Changing a nanobody against a gliding motility-associated protein

The target is a bacterial gliding motility-associated C-terminal domain-containing protein, or possibly one domain of it.

Target sequence: MLICRIPEGISPNNDGFNDTFELKGYDVKSLKIYNRYGKLVYSSTNYADNWDGRSNNGDKLPVGTYYYHMIYNENAVKTGWVYVNY

Starting nanobody, numbered sequentially along the chain: QVQLQESGGGLVQAGGSLRLSCAASGNIDNIIATGWYRQAPGKERELVASIYDDGDTYYADSVKGRFTISRDNAKNTVYLQMNSLKPEDTAVYYCAATRFQRGGLTTRDPNGYNYWGQGTQVTVSS

Backbone model:
Amino acid sequence: MLICRIPEGISPNNDGFNDTFELKGYDVKSLKIYNRYGKLVYSSTNYADNWDGRSNNGDKLPVGTYYYHMIYNENAVKTGWVYVNY
Amino acid sequence: QVQLQESGGGLVQAGGSLRLSCAASGNIDNIIATGWYRQAPGKERELVASIYDDGDTYYADSVKGRFTISRDNAKNTVYLQMNSLKPEDTAVYYCAATRFQRGGLTTRDPNGYNYWGQGTQVTVSS
């Protein structure tokens, strides 16, 4: 199978493992991350696999579940969740 | 429940313009993304443009510079302005939306949209 599994969690503690939300195999053109209340906390165009659980202002987000909406591979859209725990 | 109603399709000569409208009704709080898809005969449905709740937009490469997506929050309506139309733009155009609901994003659609309109035909003659 060539299907890449989207990670269900990140642990951005600089140990070299799961420090960023890596979407290998997806050419992500737009990534939006929402908190559990539906508020946008992170947005990126031409996403570079580098979201480390911080808002765009650099503030560390609380531990918990976040929700993504992404446009990838030109015309595909996917939603899901990702857990952030440091 | 969200209902989406498209309008503004029709027959137009190449080089012409049309504006599509997508009016949303029902439980429309927390719509985070609205997009236009199109499907030509014998082809797969393709994303044309999207607009997010923060105002960011996305355009497929085939329509960049010719199509503009916009939103009127007072009317709960998303527009697709289509300029410089070509025969290959001929398709049924569908409006789609994703709503953030209690407990997360609800999606049963592989393309990440919860709600779809019934479509409006756009035909561009040469």

All structures and effects on binding described here are computed, not measured.

The first trial swaps in Gly104→Leu in the binder's CDR3, which is predicted to leave it an equally good binder. The glycine only grazes the target's Tyr67, and the leucine does no more despite its added bulk. The starting nanobody remains the working design.

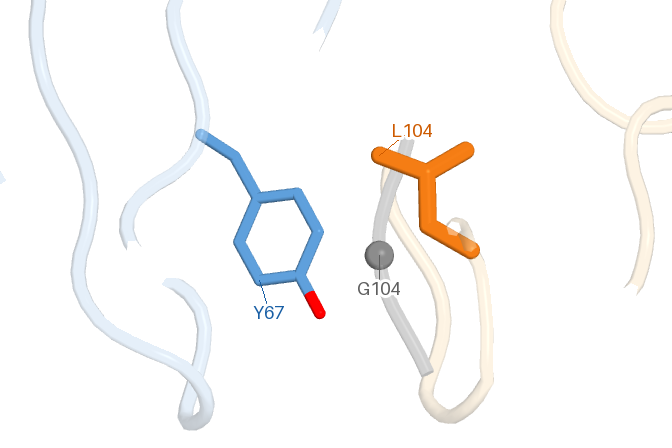
Gly104→Leu beside the target's Tyr67, with the old side chain gray, the new one orange and target residues blue. Only one of the repeated predictions is pictured each time, with dashes for its possible hydrogen bonds; some don't hold up in repeat predictions, and the text doesn't count them.

With Gly104→Leu and Pro110→Arg together in CDR3, the complex is likely no different in strength. This time the leucine does rest against the target's Tyr67, while the arginine gives up the proline's faint touch on the target's Val77 and finds no lasting partner. Neither swap is kept.

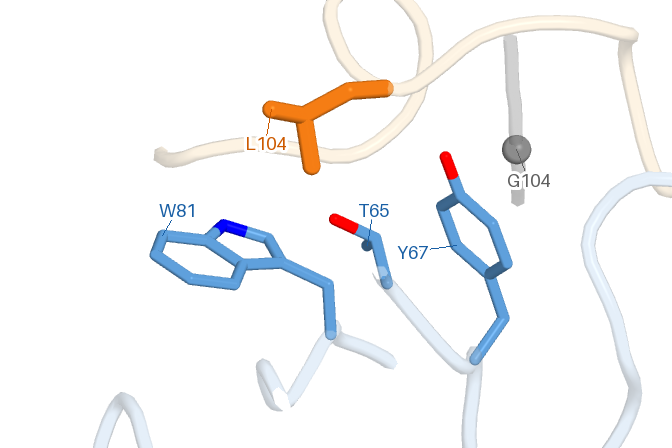
Gly104→Leu near the target's Thr65, Tyr67 and Trp81, with the old binder laid onto the new pose.

For Ala33→Asn in CDR1 with Phe100→Met in CDR3, the prediction is that binding improves. Asn33 lies against the target's His69, as the alanine did. Phe100 spreads across the target's Tyr34, Arg36, Tyr37, Gly38 and Tyr67, whereas the slimmer, more flexible methionine holds only Gly38 and Tyr67 here. The contacts offer no clear reason for the gain, and this trial cannot divide the credit. Both swaps enter the working design.

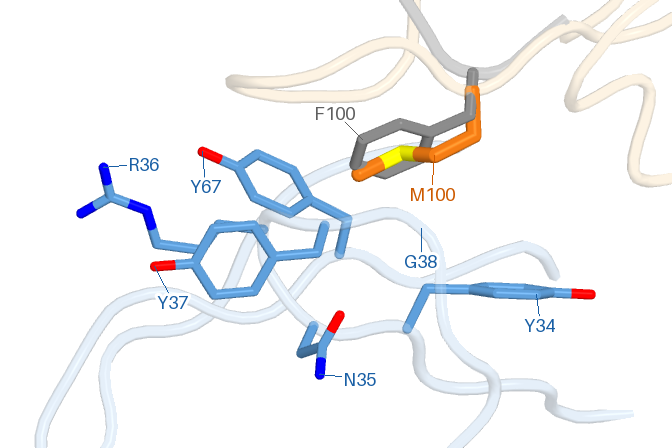
Phe100→Met beside the target's Tyr34, Asn35, Arg36, Tyr37, Gly38 and Tyr67.

Next comes Tyr52→Trp in CDR2, and the computed consequence is a loss of affinity. The tyrosine sits against the target's Lys32, His69 and Ile71 and hydrogen-bonds to Ser30 and His69. Tryptophan touches all four but makes neither bond, so its larger ring seems a poor substitute for the tyrosine's shape and hydroxyl. Tyr52 stays.

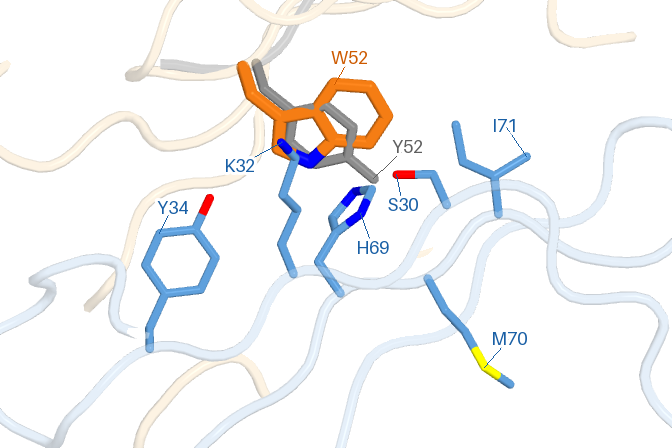
Tyr52→Trp among the target's Ser30, Lys32, Tyr34, His69, Met70 and Ile71.

Swapping in Ile32→Trp in CDR1 and Asp54→Ser in CDR2 is expected to make a far weaker binder. In the working design, Ile32 fits against the target's Tyr34 and His69, and Asp54 forms a salt bridge with the target's Lys32 while touching Leu40. The variant has no reliable pose from which to read new contacts. Crowding by the tryptophan, loss of the negative charge or both could be responsible, and the pair is dropped.

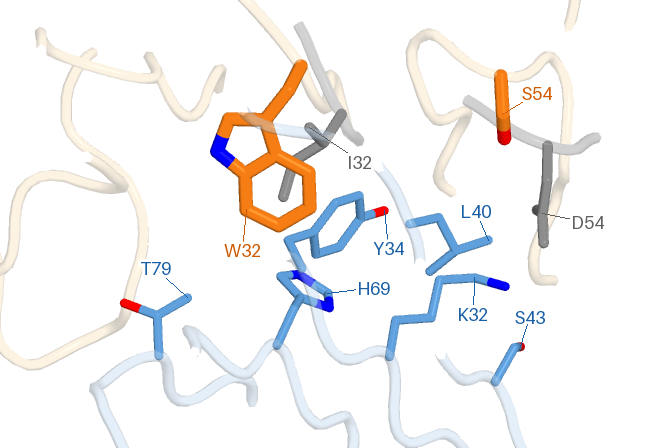
Ile32→Trp and Asp54→Ser with the target's Lys32, Tyr34, Leu40, Ser43, His69 and Thr79.

The complex bearing Asp109→Gly in CDR3 is likely tighter than that of the working design. Neither residue has a persistent contact with the target, so the interface does not explain this. Glycine may let the loop adopt a more suitable backbone shape, or shedding a charge may help. The swap is carried forward.

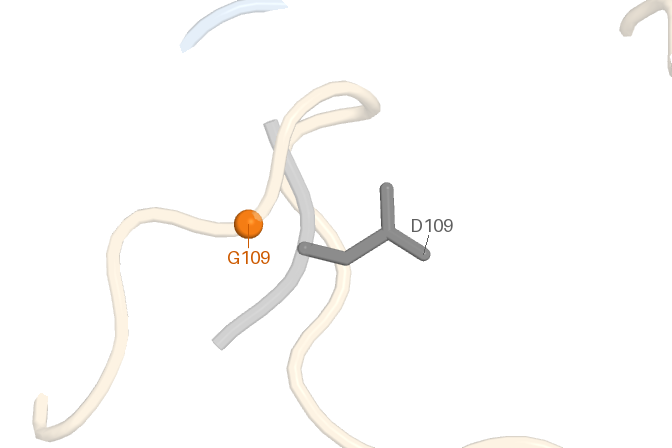
Asp109→Gly, with no target residue near enough to be drawn.

The takeaway for Thr98→Leu with Leu105→Thr, both in CDR3, is that predicted binding deteriorates. Position 98 still meets the target's His69, and position 105 only skims the target's Tyr67 either way. However, the binder's Ile32 loses its contact with His69. The larger leucine may disturb the residues gathered around that histidine, though the two swaps cannot be separated. Both are set aside.

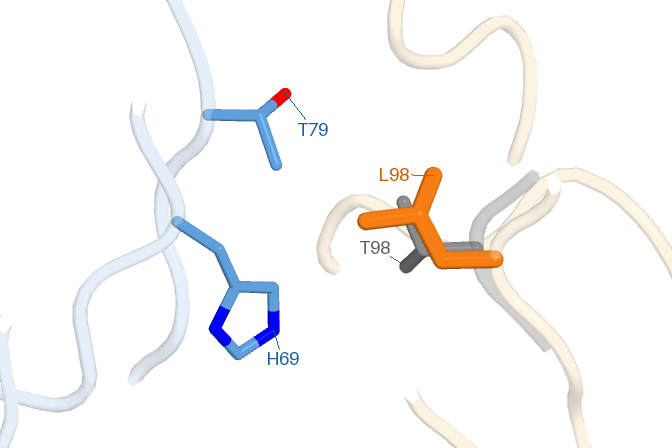
Thr98→Leu beside the target's His69 and Thr79.

Tyr52→Asp in CDR2 brings a large loss in modelled binding. No dependable pose emerges to replace the tyrosine's hydrogen bonds and its contacts with the target's Lys32, His69 and Ile71. An acid might seem a natural partner for the lysine, but aspartate is probably too short and polar to cover the surface that the ring does. The tyrosine is retained.

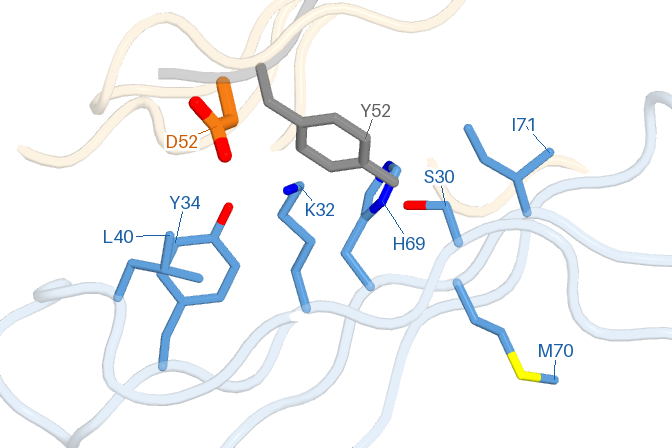
Tyr52→Asp with the target's Ser30, Lys32, Tyr34, Leu40, His69, Met70 and Ile71.

Putting in Asn33→Thr in CDR1 and Asp54→Gln in CDR2 is predicted to leave a much weaker binder. Thr33 still contacts the target's His69, but neutral Gln54 cannot form the salt bridge to the target's Lys32 and only brushes Leu40. The binder's Asp56 also stops packing against that lysine, and a new backbone hydrogen bond from framework Leu47 to the target's Asn75 does not compensate. This is the second severe loss involving Asp54, which points to its charge, although each came with another swap. The working design is unchanged.

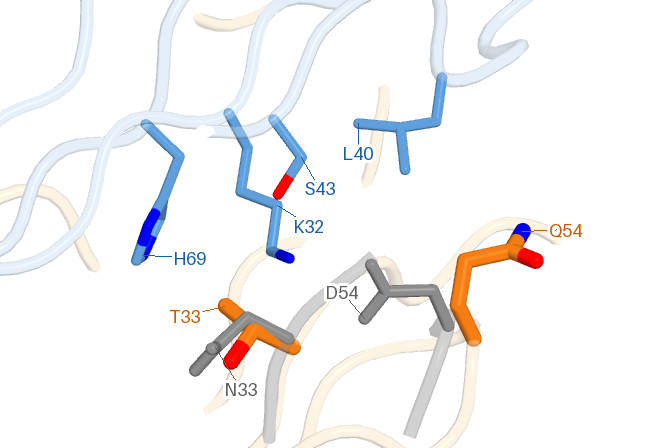
Asp54→Gln and Asn33→Thr with the target's Lys32, Leu40, Ser43 and His69.

With Leu105→Arg in CDR3, the complex is likely about as tight as before. The leucine's light touch on the target's Tyr67 disappears, the arginine finds no stable partner, and the pose shifts. The binder's framework gains contacts, Tyr37 with the target's Val77, and Glu46 and Leu47 with its Asn75. Meanwhile the binder's Asp53 and Tyr113 lose their packing on the target's Tyr34 and Val77, respectively. These changes appear to cancel, and the swap is not kept.

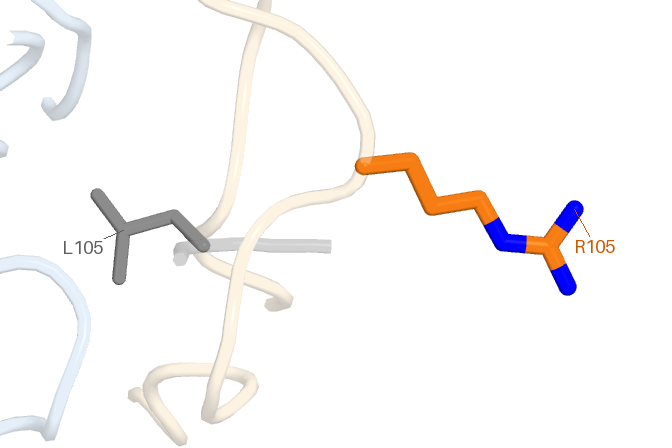
Leu105→Arg, with the old binder laid onto the new pose and no target residue near enough to be drawn.

For Tyr52→Phe in CDR2, computed binding holds steady. The ring still covers the target's Lys32, His69 and Ile71, but without the hydroxyl it cannot bond to Ser30 or His69. The binder's Asp53 and Asp56 lose some packing, and its Tyr58 loses a hydrogen bond to the backbone of the target's Glu74. In this design, a ring of the same size seems to be enough. With nothing gained, Tyr52 stays.

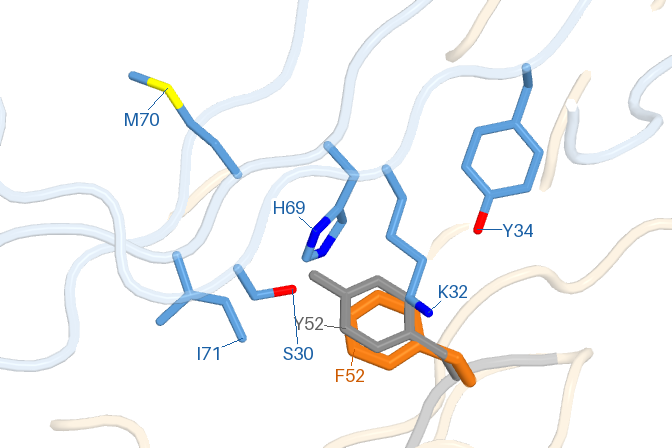
Tyr52→Phe among the target's Ser30, Lys32, Tyr34, His69, Met70 and Ile71.

The reversal Asn33→Ala in CDR1 carries a predicted loss of affinity. Both residues touch the target's His69, so the contacts do not show why, though the longer, polar asparagine may complement the histidine better. Because this swap stands alone, it shows that Asn33 contributes in the working design, and the asparagine is kept. It does not settle what Met100 adds.

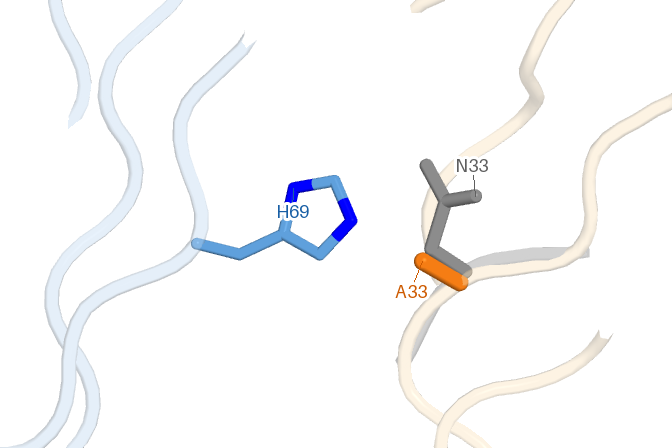
Asn33→Ala beside the target's His69.

Swapping in Tyr58→His in CDR2 and Pro110→Arg in CDR3 is expected to give a stronger binder. The histidine keeps the tyrosine's contact with the target's Ile71, but hydrogen-bonds to Asn75 instead of the Glu74 backbone. Arg110 has no settled contact where the proline grazed the target's Val77, and the binder's Tyr52 loses its bond to the target's Ser30. The smaller polar ring may suit this target loop, and Arg110 showed no benefit in its earlier pairing, but neither swap is tested alone. Both join the working design.

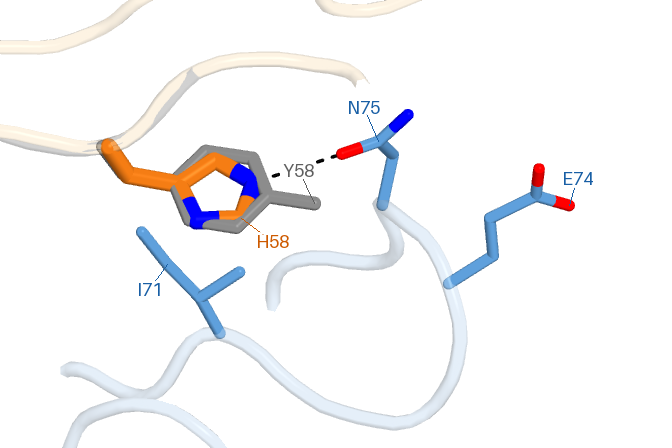
Tyr58→His beside the target's Ile71, Glu74 and Asn75.

The complex carrying Thr107→Ala and Gly112→Leu in CDR3 is likely no tighter or looser. Position 107 has no regular partner in either form. Gly112 skims the target's His69, Val77 and Thr79, whereas the leucine settles on Tyr67 and Thr79. The binder's framework residues Tyr37, Glu46 and Leu47 gain contacts, but Ile32 and Asp53 lose packing and His58 loses its bond to the target's Asn75. This looks like an even trade, and neither swap is adopted.

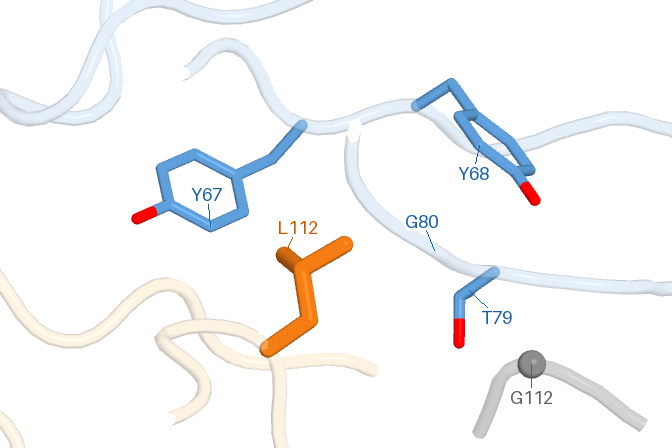
Gly112→Leu near the target's Tyr67, Tyr68, Thr79 and Gly80, with the old binder laid onto the new pose.

When Tyr52→Phe is tried on the updated working design, predicted binding deteriorates. The ring again lies on the target's Lys32, His69 and Ile71 without the hydrogen bond to His69, and now the binder's Thr98 also loses touch with that histidine. The same swap was neutral before His58 and Arg110 came in, so the value of the hydroxyl appears to depend on the rest of the design. Tyr52 is retained.

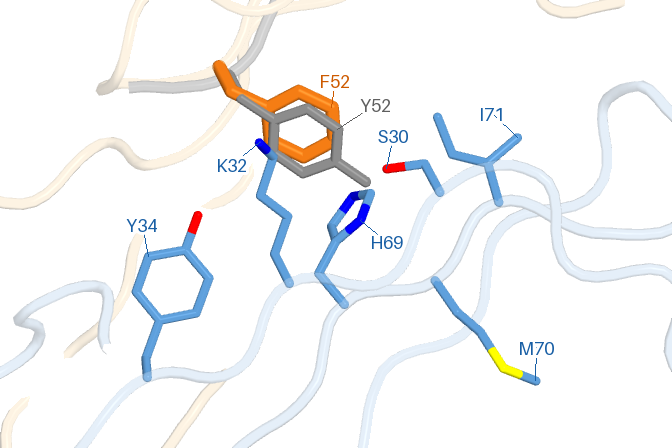
Tyr52→Phe with the target's Ser30, Lys32, Tyr34, His69, Met70 and Ile71 around it.

Pairing Gly104→Leu with Gly112→Leu in CDR3 makes no real difference to modelled binding. Leu104 brushes the target's Arg36 in place of Tyr67, and Leu112 again rests on Tyr67 and Thr79. The binder's Glu46, Leu47 and Tyr52 gain contacts, while Ile32, Asp53 and His58 lose the same ones as in the other Leu112 variant. Bulk at 112 seems to redistribute contacts without strengthening the interface, and the pair is left out.

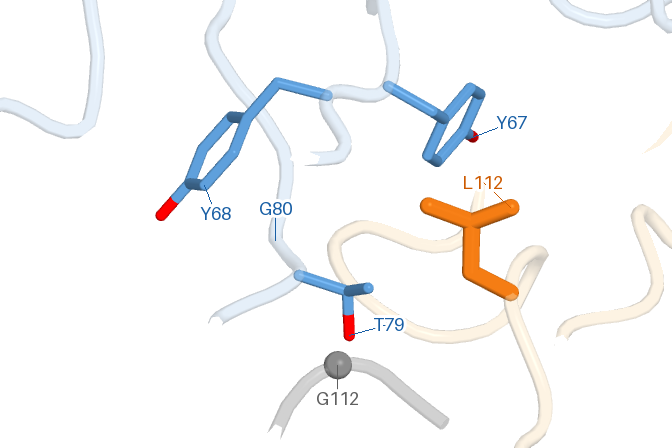
Gly112→Leu beside the target's Tyr67, Tyr68, Thr79 and Gly80, with the old binder superimposed on the new pose.

Swapping Gly104→Leu alone into the current working design is predicted to leave an equally good binder. As before, both residues make only glancing contact with the target's Tyr67. The position probably lies at the rim of the interface, where there is room for a leucine but little to gain from it. Gly104 stays.

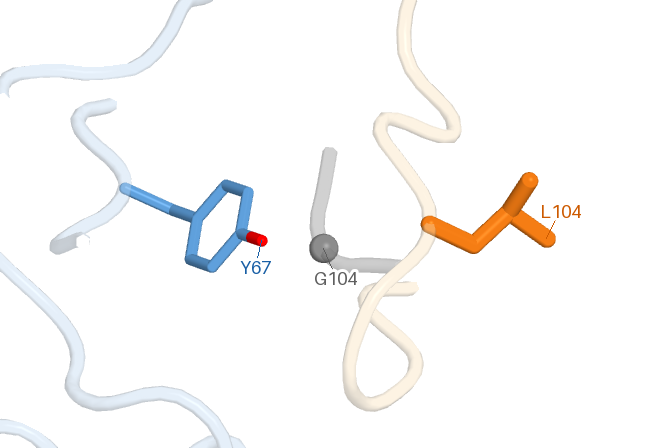
Gly104→Leu next to the target's Tyr67.

With Asp53→Val in CDR2 and Gly104→Leu in CDR3, the complex is likely looser. Asp53 both touches and hydrogen-bonds to the target's Tyr34, whereas valine, with no polar group to offer, makes no lasting contact. Leu104 still only grazes the target's Tyr67, and the binder's Tyr52 regains its bond to the target's Ser30. Since Leu104 alone is neutral in this design, the loss most likely comes from the valine. Neither swap is kept.

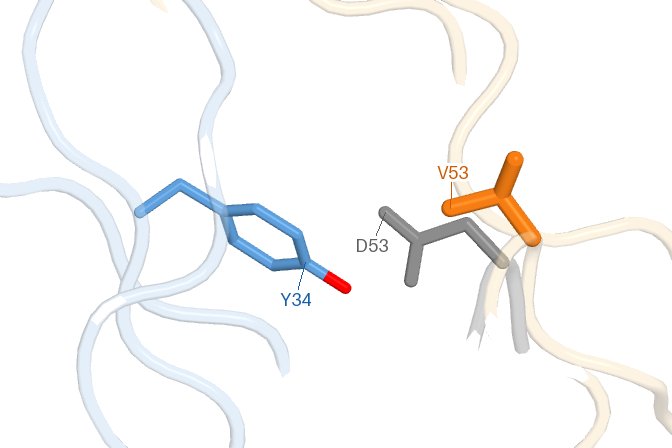
Asp53→Val beside the target's Tyr34.

For Asp53→Val in CDR2 with Thr98→Val in CDR3, the forecast is that binding weakens. The bond to the target's Tyr34 is again missing. Val98 is close to threonine in size but only skims the target's His69, and the binder's Ile32 comes off that histidine too. New hydrogen bonds, from the binder's Tyr52 to the target's Ser30 and from the Thr106 backbone to the target's Thr79, do not make up for this. Val53 could account for the loss by itself, so the effect of Val98 remains uncertain. The pair is discarded.

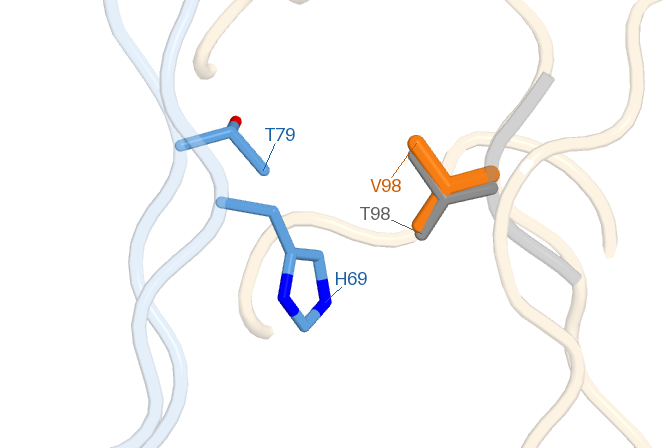
Thr98→Val beside the target's His69 and Thr79.

The best design overall is the one reached with Tyr58→His and Pro110→Arg, which also carries Ala33→Asn, Phe100→Met and Asp109→Gly. It is predicted to bind far better than the starting nanobody, though confidence in its modelled interface is only moderate.

Its sequence: QVQLQESGGGLVQAGGSLRLSCAASGNIDNIINTGWYRQAPGKERELVASIYDDGDTHYADSVKGRFTISRDNAKNTVYLQMNSLKPEDTAVYYCAATRMQRGGLTTRGRNGYNYWGQGTQVTVSS

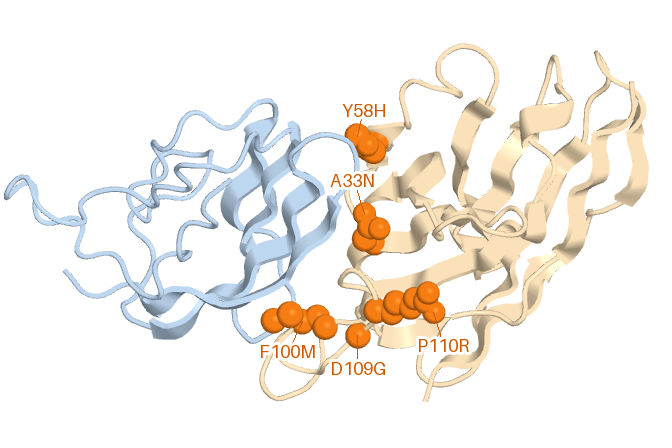
The whole final complex, with the target pale blue, the binder pale orange and the side chains that differ from the start as orange spheres.

The predictions favor a binder that covers the target's strands around Lys32, Tyr34, His69 and Ile71 with a mix of packing and polar contacts. Binder position 52 does best as tyrosine, whose ring spans Lys32, His69 and Ile71 and whose hydroxyl bonds to His69. The neighbouring aspartates look worth keeping: Asp53 bonds to the target's Tyr34, and Asp54 and Asp56 pair with its Lys32, although Asp56 is never varied. Around the target's His69, the favored set is Ile32, Asn33 and Thr98, all modest in size, with direct evidence only for asparagine over alanine at 33.

Farther out, the favored design has a small polar ring, His58, against the target's Ile71 and Asn75, and a flexible hydrophobic chain, Met100, which in the final model reaches Tyr34, Arg36, Gly38 and Tyr67. Each arrived with a partner swap, so its own share is unknown. The binder's Leu105, Thr106 and Tyr113 extend the contact over the target's Tyr67, Thr79, Trp81 and Val77. Glycine is preferred to aspartate at binder position 109, even without touching the target.

The predictions argue against replacing the binder's Tyr52 with a bulkier ring or a short acid, and in the best design even against removing its hydroxyl. They also disfavor valine at 53 and, on the evidence of paired swaps, neutral residues at 54, tryptophan at 32 and purely hydrophobic residues at 98. Leucine at 104 or 112 is tolerated, but the extra contact brings no predicted gain.